The target was a protein from Actinomycetota annotated as "polyketide cyclase / dehydrase and lipid transport". The sequence used may represent a single domain of it.

Target sequence: MRLVLRTEVDIAAPPEDVWQHLIDLRAYRAWNPFITEAAGNVAVGERLTIRVQAGDRASTLRPTVTVADPGRVFEWIGQIGIPGLFSGRHRFELAPNGTGCRLVHSETFHGLLVRPLRRSLETATRAGFEAMNDALAHRVLVQRAA

The binding site on the target had three parts. A helical stretch presented Leu112, Leu113, Pro116 and Leu117 alongside the polar Arg115 and Ser120. A largely nonpolar loop ran from Gly81 through Ile82, Pro83 and Gly84 to Leu85. Strands contributed Arg57, Ser59, Thr60, Leu61, Gln79 and Ile80.

The starting design was a helical minibinder of 73 residues: MSKEEKKAYIVGALIYAIIALNGGDLIDDEFLSDLNKYFAKYPKAKDAYNFVKNSGKTPEEIYEEAIKLHEAQ

The two are predicted to dock like this:
Amino acid sequence: MRLVLRTEVDIAAPPEDVWQHLIDLRAYRAWNPFITEAAGNVAVGERLTIRVQAGDRASTLRPTVTVADPGRVFEWIGQIGIPGLFSGRHRFELAPNGTGCRLVHSETFHGLLVRPLRRSLETATRAGFEAMNDALAHRVLVQRAA
Amino acid sequence: MSKEEKKAYIVGALIYAIIALNGGDLIDDEFLSDLNKYFAKYPKAKDAYNFVKNSGKTPEEIYEEAIKLHEAQ
Repeated sequence: MRLVLRTEVDIAAPPEDVWQHLIDLRAYRAWNPFITEAAGNVAVGERLTIRVQAGDRASTLRPTVTVADPGRVFEWIGQIGIPGLFSGRHRFELAPNGTGCRLVHSETFHGLLVRPLRRSLETATRAGFEAMNDALAHRVLVQRAA
Repeated sequence: MSKEEKKAYIVGALIYAIIALNGGDLIDDEFLSDLNKYFAKYPKAKDAYNFVKNSGKTPEEIYEEAIKLHEAQ
């Protein structure tokens, strides 16, 4: 079973500025309502530690970075249990949009548990993505105005 | 508990708890077929599923235990 969540936001800052906030994992706790804590090295093959708040549930995950292309793509893969149970490819994609940036924030979920979790993913998790997108856009604008 | 046994427990426990907590209206014949194939491939996970189902614990307790074990990985 497969499910794709895809969200987008326009940010009034160039991709390189957005990138700096996106990879500053230790600062997430100050602004990010969805990924409330994050740590690790942003480099392909590194395992991160992230805490995700979706609805009223929180969990700590240790995904592996799969892409870290400055100003363009930050991506990781995490899984639970053994192969085929539940995995996600979490991706942030940045592209120039006029003088600003368009963020595509997506995740592709795979596994047996996707079907029973579909409602939660389409509601609580999607809302978490959208909240993070808005908070990132706000964080970047505040930092540019300072 | 061995590393393999811990993983099987986490898997079986999460399958049970998530099904129980998310209700049967999202569970269809296609899912049940996939579940049966998964348990045929991972019989220790099936054993863990049956163990927690019969444990007397609530689905919420089972979920929290399994998540804590997973987070310790």

All structures were computed rather than measured, as was every verdict on whether a mutation strengthened, weakened or preserved binding. Each trial made one mutation in the best design so far, called the parent.

## Trial 1: Phe31Leu

Phe31, in the binder's second helix, lay against target residues Leu112, Arg115 and Pro116. The Phe31Leu form was predicted to grip the target less tightly, and the parent was retained. Leucine reached only Pro116, which also exchanged a contact with binder Ile27 for one with Ile19. The smaller side chain probably could not cover the surface that the ring had spanned.

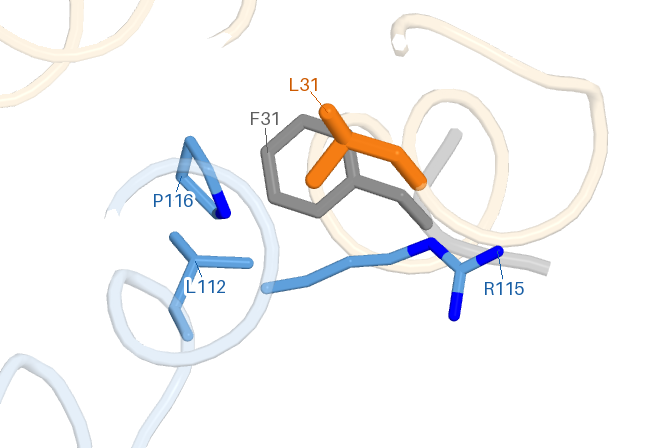
Phe31Leu is shown with the old side chain in gray, the new one in orange, and target Leu112, Arg115 and Pro116 in blue. Throughout, dashed lines are the polar contacts of just the one model drawn; the text goes by what most predictions agree on, which may be fewer bonds.

## Trial 2: Tyr42Phe

Tyr42Phe removed the hydroxyl from a binder loop residue that rested on target Ile82. With this variant, binding was expected to stay about level with the parent, which remained in place. Phenylalanine kept the Ile82 contact, suggesting that the hydroxyl added little.

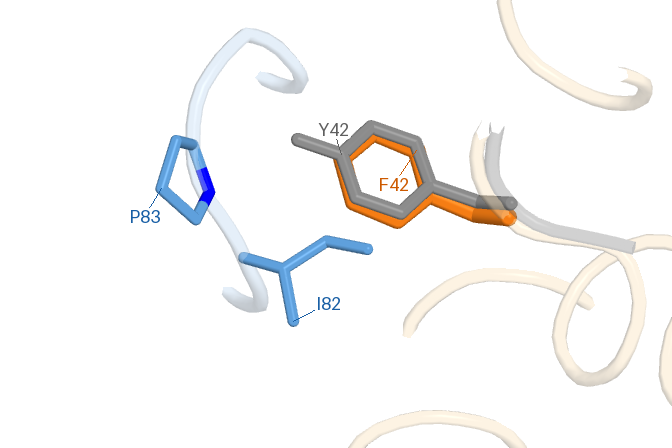
Tyr42Phe is shown beside target Ile82 and Pro83.

## Trial 3: Tyr42Ser

Tyr42Ser kept a hydroxyl at the same position but removed the ring next to target Ile82. Under this mutation, the modelled interface became weaker, so tyrosine stayed. Serine made no lasting target contact, and binder Tyr38 lost its packing against target Gly84 and Leu85, although binder Tyr63 gained a hydrogen bond to target Ser59. Taken with the phenylalanine result, this pointed to the ring as the useful part, perhaps both covering Ile82 and steadying Tyr38.

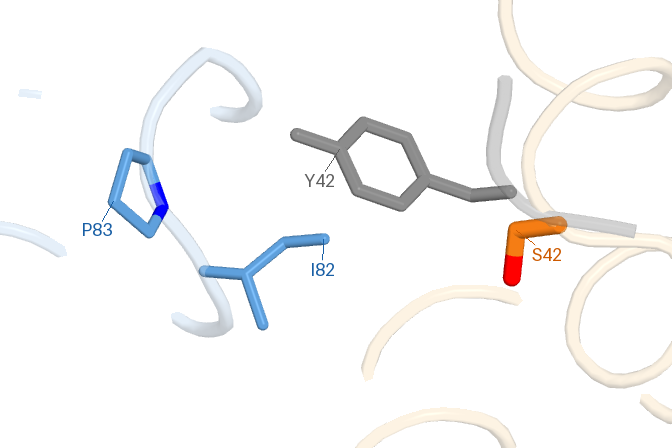
Tyr42Ser is shown with target Ile82 and Pro83.

## Trial 4: Leu26Thr

Leu26, in the loop between the binder's first two helices, touched target Pro116 and Arg119. As far as predicted binding went, Leu26Thr was beneficial, and the variant became the parent. Threonine lay against target Arg115 instead, while binder Asn22 and Ile27 lost their packing against Pro116. The shift toward Arg115 may have suited the loop, though the contacts alone did not clearly explain the gain.

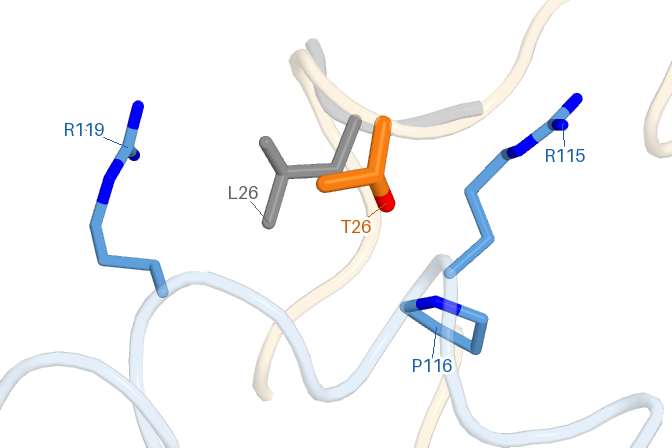
Leu26Thr is shown near target Arg115, Pro116 and Arg119.

## Trial 5: Thr26Phe

Thr26Phe put an aromatic ring in place of the new threonine, which touched target Arg115. This form was predicted to hold the target about as tightly as the parent, and threonine was kept. Phenylalanine met target Arg115 and Pro116 and made a backbone hydrogen bond to Arg115, while binder Asn22 regained Pro116. Since such different side chains fared alike, small size was unlikely to explain threonine's advantage over leucine. Their shared contact with Arg115 was a more plausible reason.

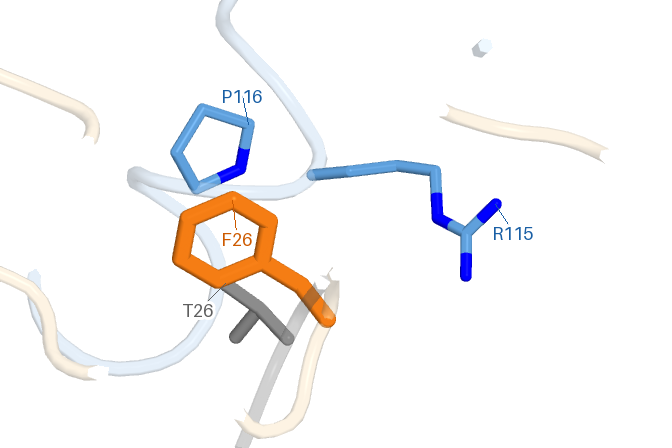
Thr26Phe is shown with target Arg115 and Pro116.

## Trial 6: Glu71Lys

Glu71, in the binder's fourth helix, formed a salt bridge with target Arg51, rested on target Thr60 and hydrogen-bonded to its backbone. Once Glu71Lys reversed the charge, binding was expected to decrease relative to the parent, and the mutation was dropped. Lysine still touched Thr60 but made neither polar interaction. Its amine could not accept a hydrogen bond or pair with arginine as a carboxylate could, which probably accounted for the loss.

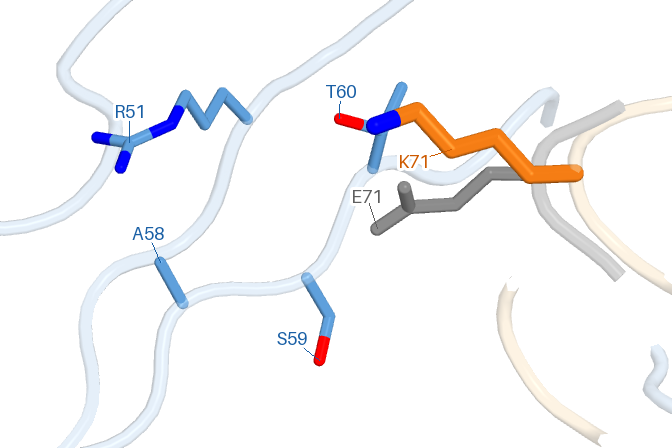
Glu71Lys is shown with target Arg51, Ala58, Ser59 and Thr60.

## Trial 7: Val11Ala

Val11, in the binder's first helix, sat against Gly81, Ile82 and Leu85 of the target loop. Under Val11Ala, the computed interface became stronger, and this mutation joined Leu26Thr in the parent. Alanine retained Ile82 and Leu85. Elsewhere, binder Asn22 reached target Leu117, binder Leu35 left target Leu112, and binder Glu71 lost its salt bridge to target Arg51. A methyl group may have fitted the loop more comfortably than branched valine, and alanine's greater preference for helices may also have helped.

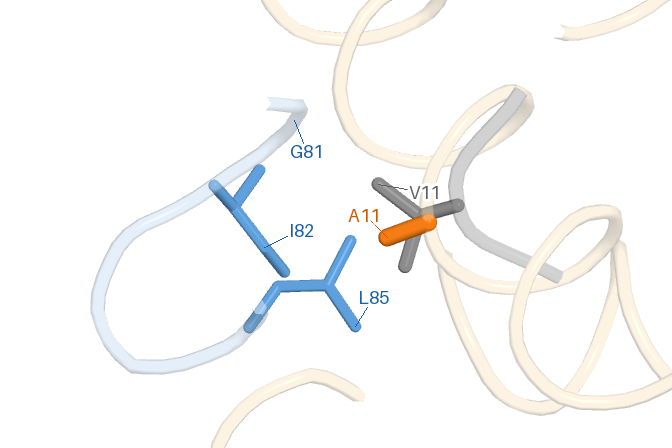
Val11Ala is shown against target Gly81, Ile82 and Leu85.

## Trial 8: Tyr38Pro

Tyr38, in the binder's second helix, contacted target Ile82, Gly84, Leu85 and Leu112 and hydrogen-bonded to the backbone of target Pro83. For binding, Tyr38Pro was predicted to be detrimental, and it was not kept. Proline only grazed Ile82 and Leu112. Binder Ile10 and Leu14 gained contacts around target Ile80, but binder Ala11, Asn22 and Thr26 each gave up some packing. Losing a ring that bridged the target's loop and helix was probably costly, and proline may also have distorted the binder's own helix.

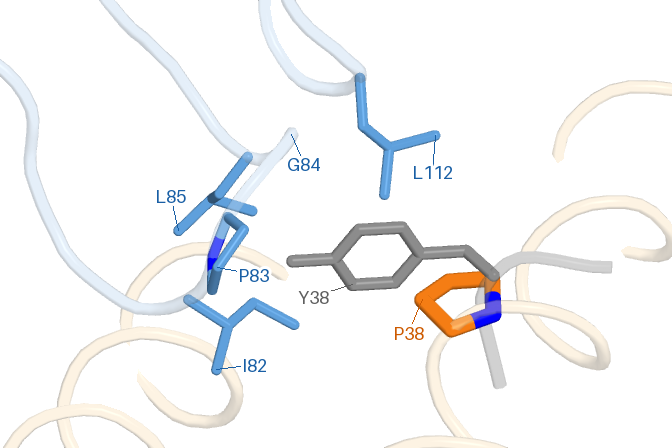
Tyr38Pro is shown among target Ile82, Pro83, Gly84, Leu85 and Leu112.

## Trial 9: Glu71Lys with Ala11 present

Glu71Lys was next made in the current parent, where binder Glu71 touched target Thr60 and bonded to its backbone but had no salt bridge to target Arg51. The lysine form was predicted to grip less tightly, so glutamate stayed. Lysine kept the packing and lost the hydrogen bond, while binder Tyr63 gained one to target Ser59. This suggested that the backbone bond mattered even without the salt bridge.

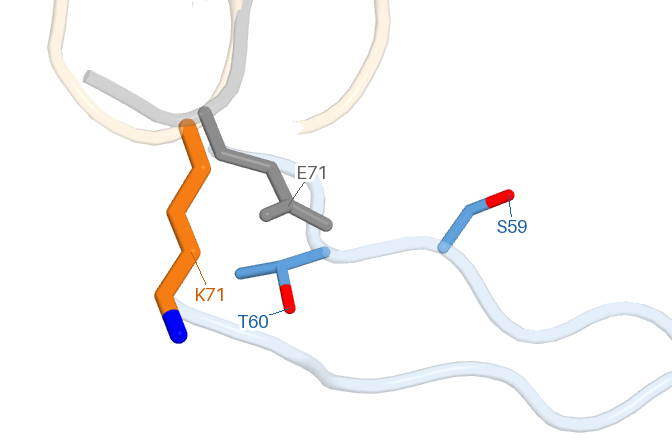
Glu71Lys is shown beside target Ser59 and Thr60.

## Trial 10: Ile10Val

Ile10Val shortened a side chain in the binder's first helix that only brushed target Ile80 and Gly81. Binding was expected to remain roughly level with the parent, which was retained. Valine still brushed Ile80, so the missing carbon had apparently contributed little.

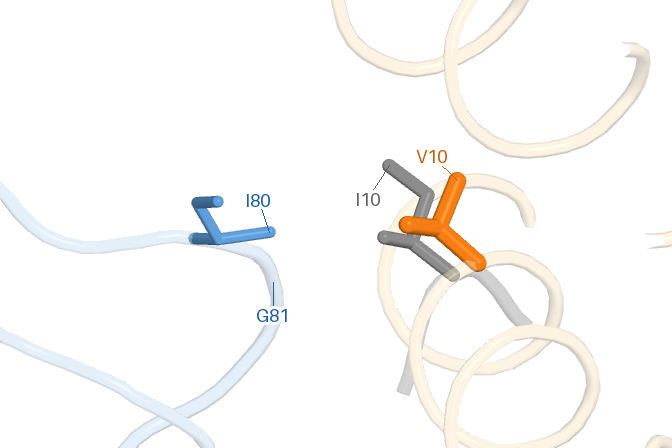
Ile10Val is shown near target Ile80 and Gly81.

## Trial 11: Ile19Val

Ile19, farther along the same binder helix, had no consistent contact with the target. Under Ile19Val, the modelled interface became neither clearly stronger nor weaker, and the parent stood. Valine also stayed clear of the target, consistent with a peripheral role. Binder Ile15 gained a contact with target Leu113, to no evident benefit.

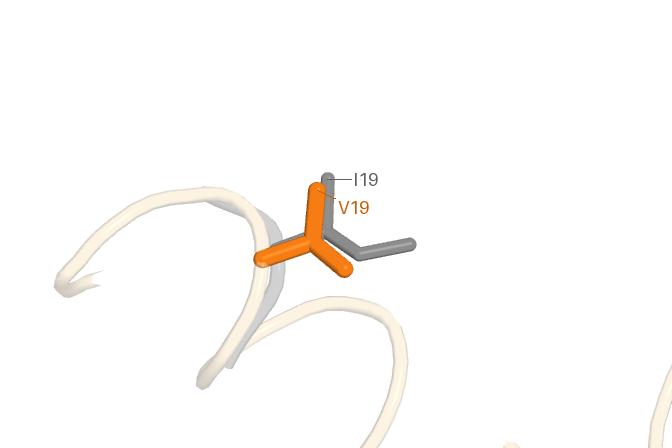
Ile19Val is shown with no target residue near enough to be drawn.

## Trial 12: Asn22Ala

Asn22, in the binder's first helix, leaned on target Leu117. In terms of predicted binding, Asn22Ala was essentially neutral and was not carried forward. Alanine touched target Pro116 instead, binder Glu64 formed a salt bridge with target Arg57, and binder Thr26 lost its contact with target Arg115. These changes may have offset one another, and the amide appeared dispensable.

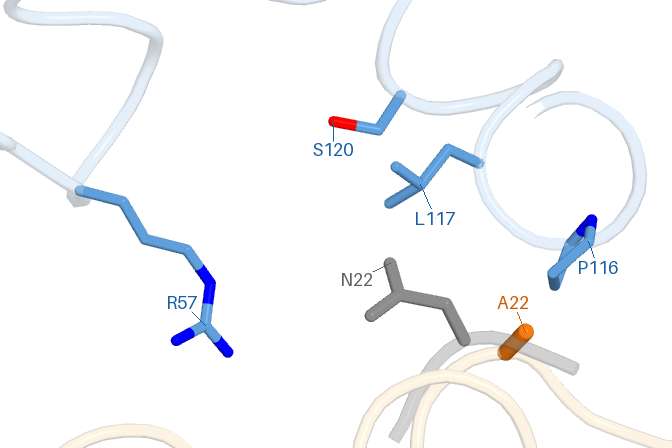
Asn22Ala is shown with target Arg57, Pro116, Leu117 and Ser120.

## Trial 13: Phe31Asp

Phe31Asp placed a carboxylate where the binder's ring met target Leu112, Pro116 and the positively charged Arg115. This form was predicted to grip the target far less tightly, and phenylalanine stayed. Aspartate touched Arg115 and formed a salt bridge with it, but reached neither Leu112 nor Pro116. Binder Asn22 and Thr26 also lost their packing against the target helix. As with leucine, reduced nonpolar coverage was the likely problem, here perhaps compounded by the cost of stripping water from a charged group.

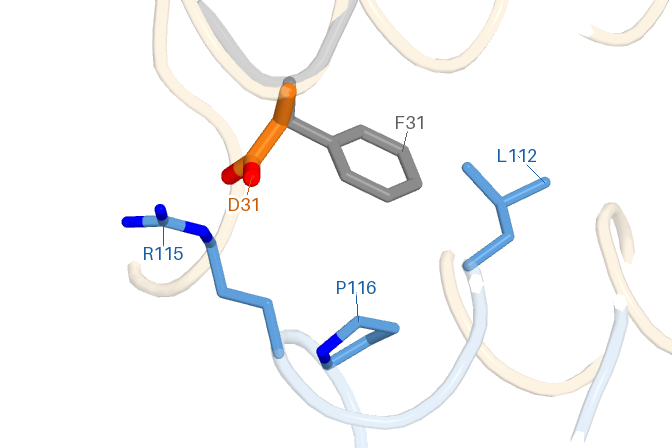
Phe31Asp is shown against target Leu112, Arg115 and Pro116.

## Trial 14: Ile27Val

Ile27Val trimmed a binder loop residue that made glancing contact with target Pro116. With this variant, expected binding stayed about level, and the parent was unchanged. Valine had no persistent target contact, and binder Asn22 lost its contact with target Leu117. Neither interaction seemed to carry much weight.

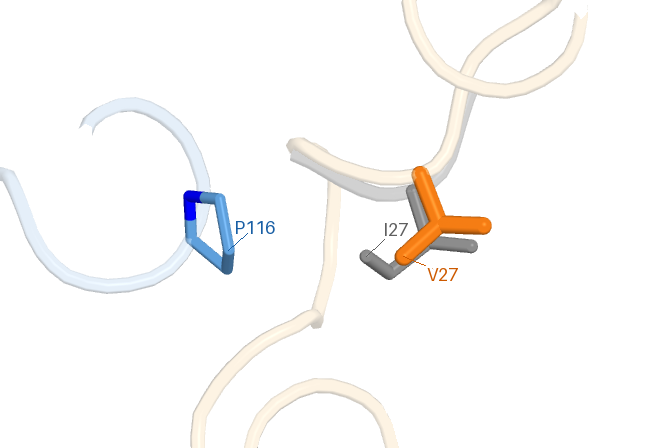
Ile27Val is shown near target Pro116.

## Trial 15: Ala72Ser

Ala72, near the end of the binder's fourth helix, did not steadily touch the target. Under Ala72Ser, the interface was computed to be about as strong as before, and alanine remained. Serine made no regular contact either, so its hydroxyl presumably found no partner on the target.

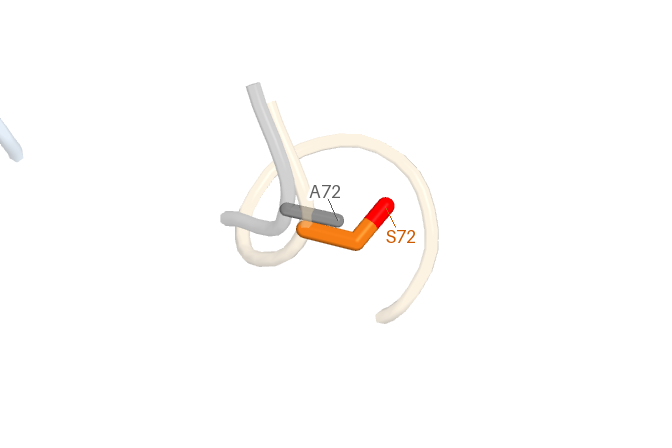
Ala72Ser is shown without target residues, none being close enough to draw.

## Trial 16: Asp28Asn

Asp28, in the loop before the binder's second helix, formed a salt bridge with target Arg115. As far as binding went, Asp28Asn was predicted to be roughly neutral, and the parent was kept. The uncharged asparagine only skimmed Arg115, and binder Thr26 lost a contact it had in this parent with target Pro116. The salt bridge probably offered little net benefit, as is common where water competes for charged groups.

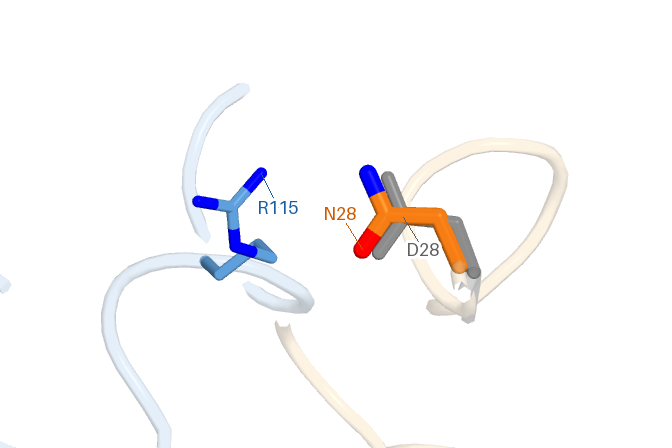
Asp28Asn is shown beside target Arg115.

## Trial 17: Glu30Arg

Glu30, in the binder's second helix, also formed a salt bridge with target Arg115. The Glu30Arg form was predicted to hold the target about as tightly, and it did not replace the parent. The mutation left two positive charges close together. The flexible side chains and surrounding water may have softened their repulsion.

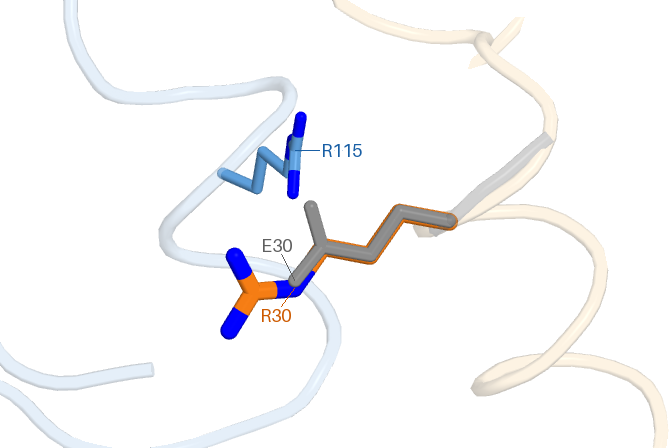
Glu30Arg is shown with target Arg115.

## Trial 18: Glu30Val

Glu30Val replaced the same binder partner of target Arg115 with a short nonpolar side chain. Binding was expected to stay close to that of the parent, so glutamate remained. Valine made no sustained contact with the target. With negative, positive and nonpolar residues faring alike, this position appeared to contribute little.

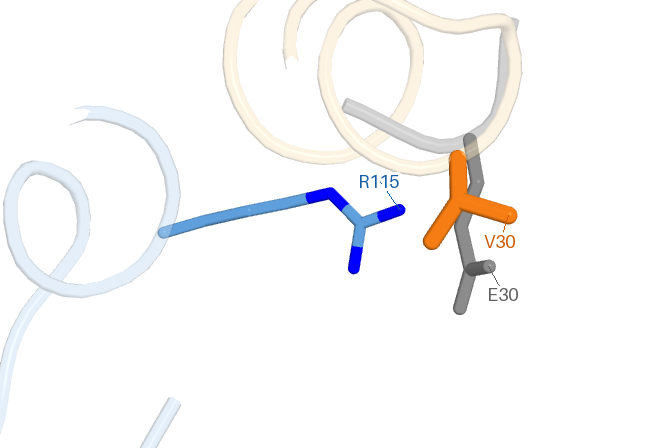
Glu30Val is shown near target Arg115.

## The final design and the target's preferences

The best design carried Leu26Thr and Val11Ala. It was predicted to bind far better than the starting design, and its interface was modelled with confidence.

Final sequence: MSKEEKKAYIAGALIYAIIALNGGDTIDDEFLSDLNKYFAKYPKAKDAYNFVKNSGKTPEEIYEEAIKLHEAQ

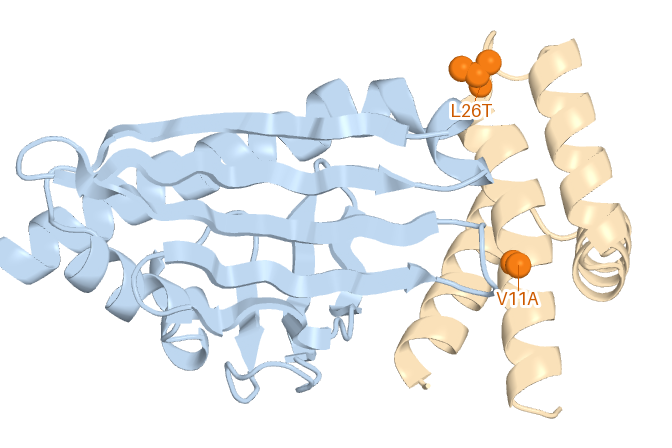
The final complex is shown with the target in pale blue, the binder in pale orange, and the side chains changed by Val11Ala and Leu26Thr as orange spheres.

The predictions favored aromatic coverage of the target's nonpolar helix and loop. Binder Phe31 spanned target Leu112, Arg115 and Pro116, while either tyrosine or phenylalanine at binder position 42 covered target Ile82. Binder Tyr38 linked the two surfaces, although its only replacement was proline, which left the value of the ring entangled with that of an intact helix. Binder Ile15 and Ile18 added nonpolar packing, and binder Lys7, Tyr63 and His70 also touched the target, but none of these was tested.

Around that core, the predictions preferred alanine to valine at binder position 11, facing the target loop, and threonine or phenylalanine to leucine at position 26, beside target Arg115. At binder position 71 they favored glutamate, which could hydrogen-bond to the backbone of target Thr60. The salt bridges from binder Asp28 and Glu30 were dispensable one at a time, and binder positions 10, 19, 22, 27 and 72 tolerated the modest changes tried. The changes to avoid, on these predictions, were shrinking or charging Phe31, removing the ring at position 42, putting proline at 38 and reversing the charge at 71.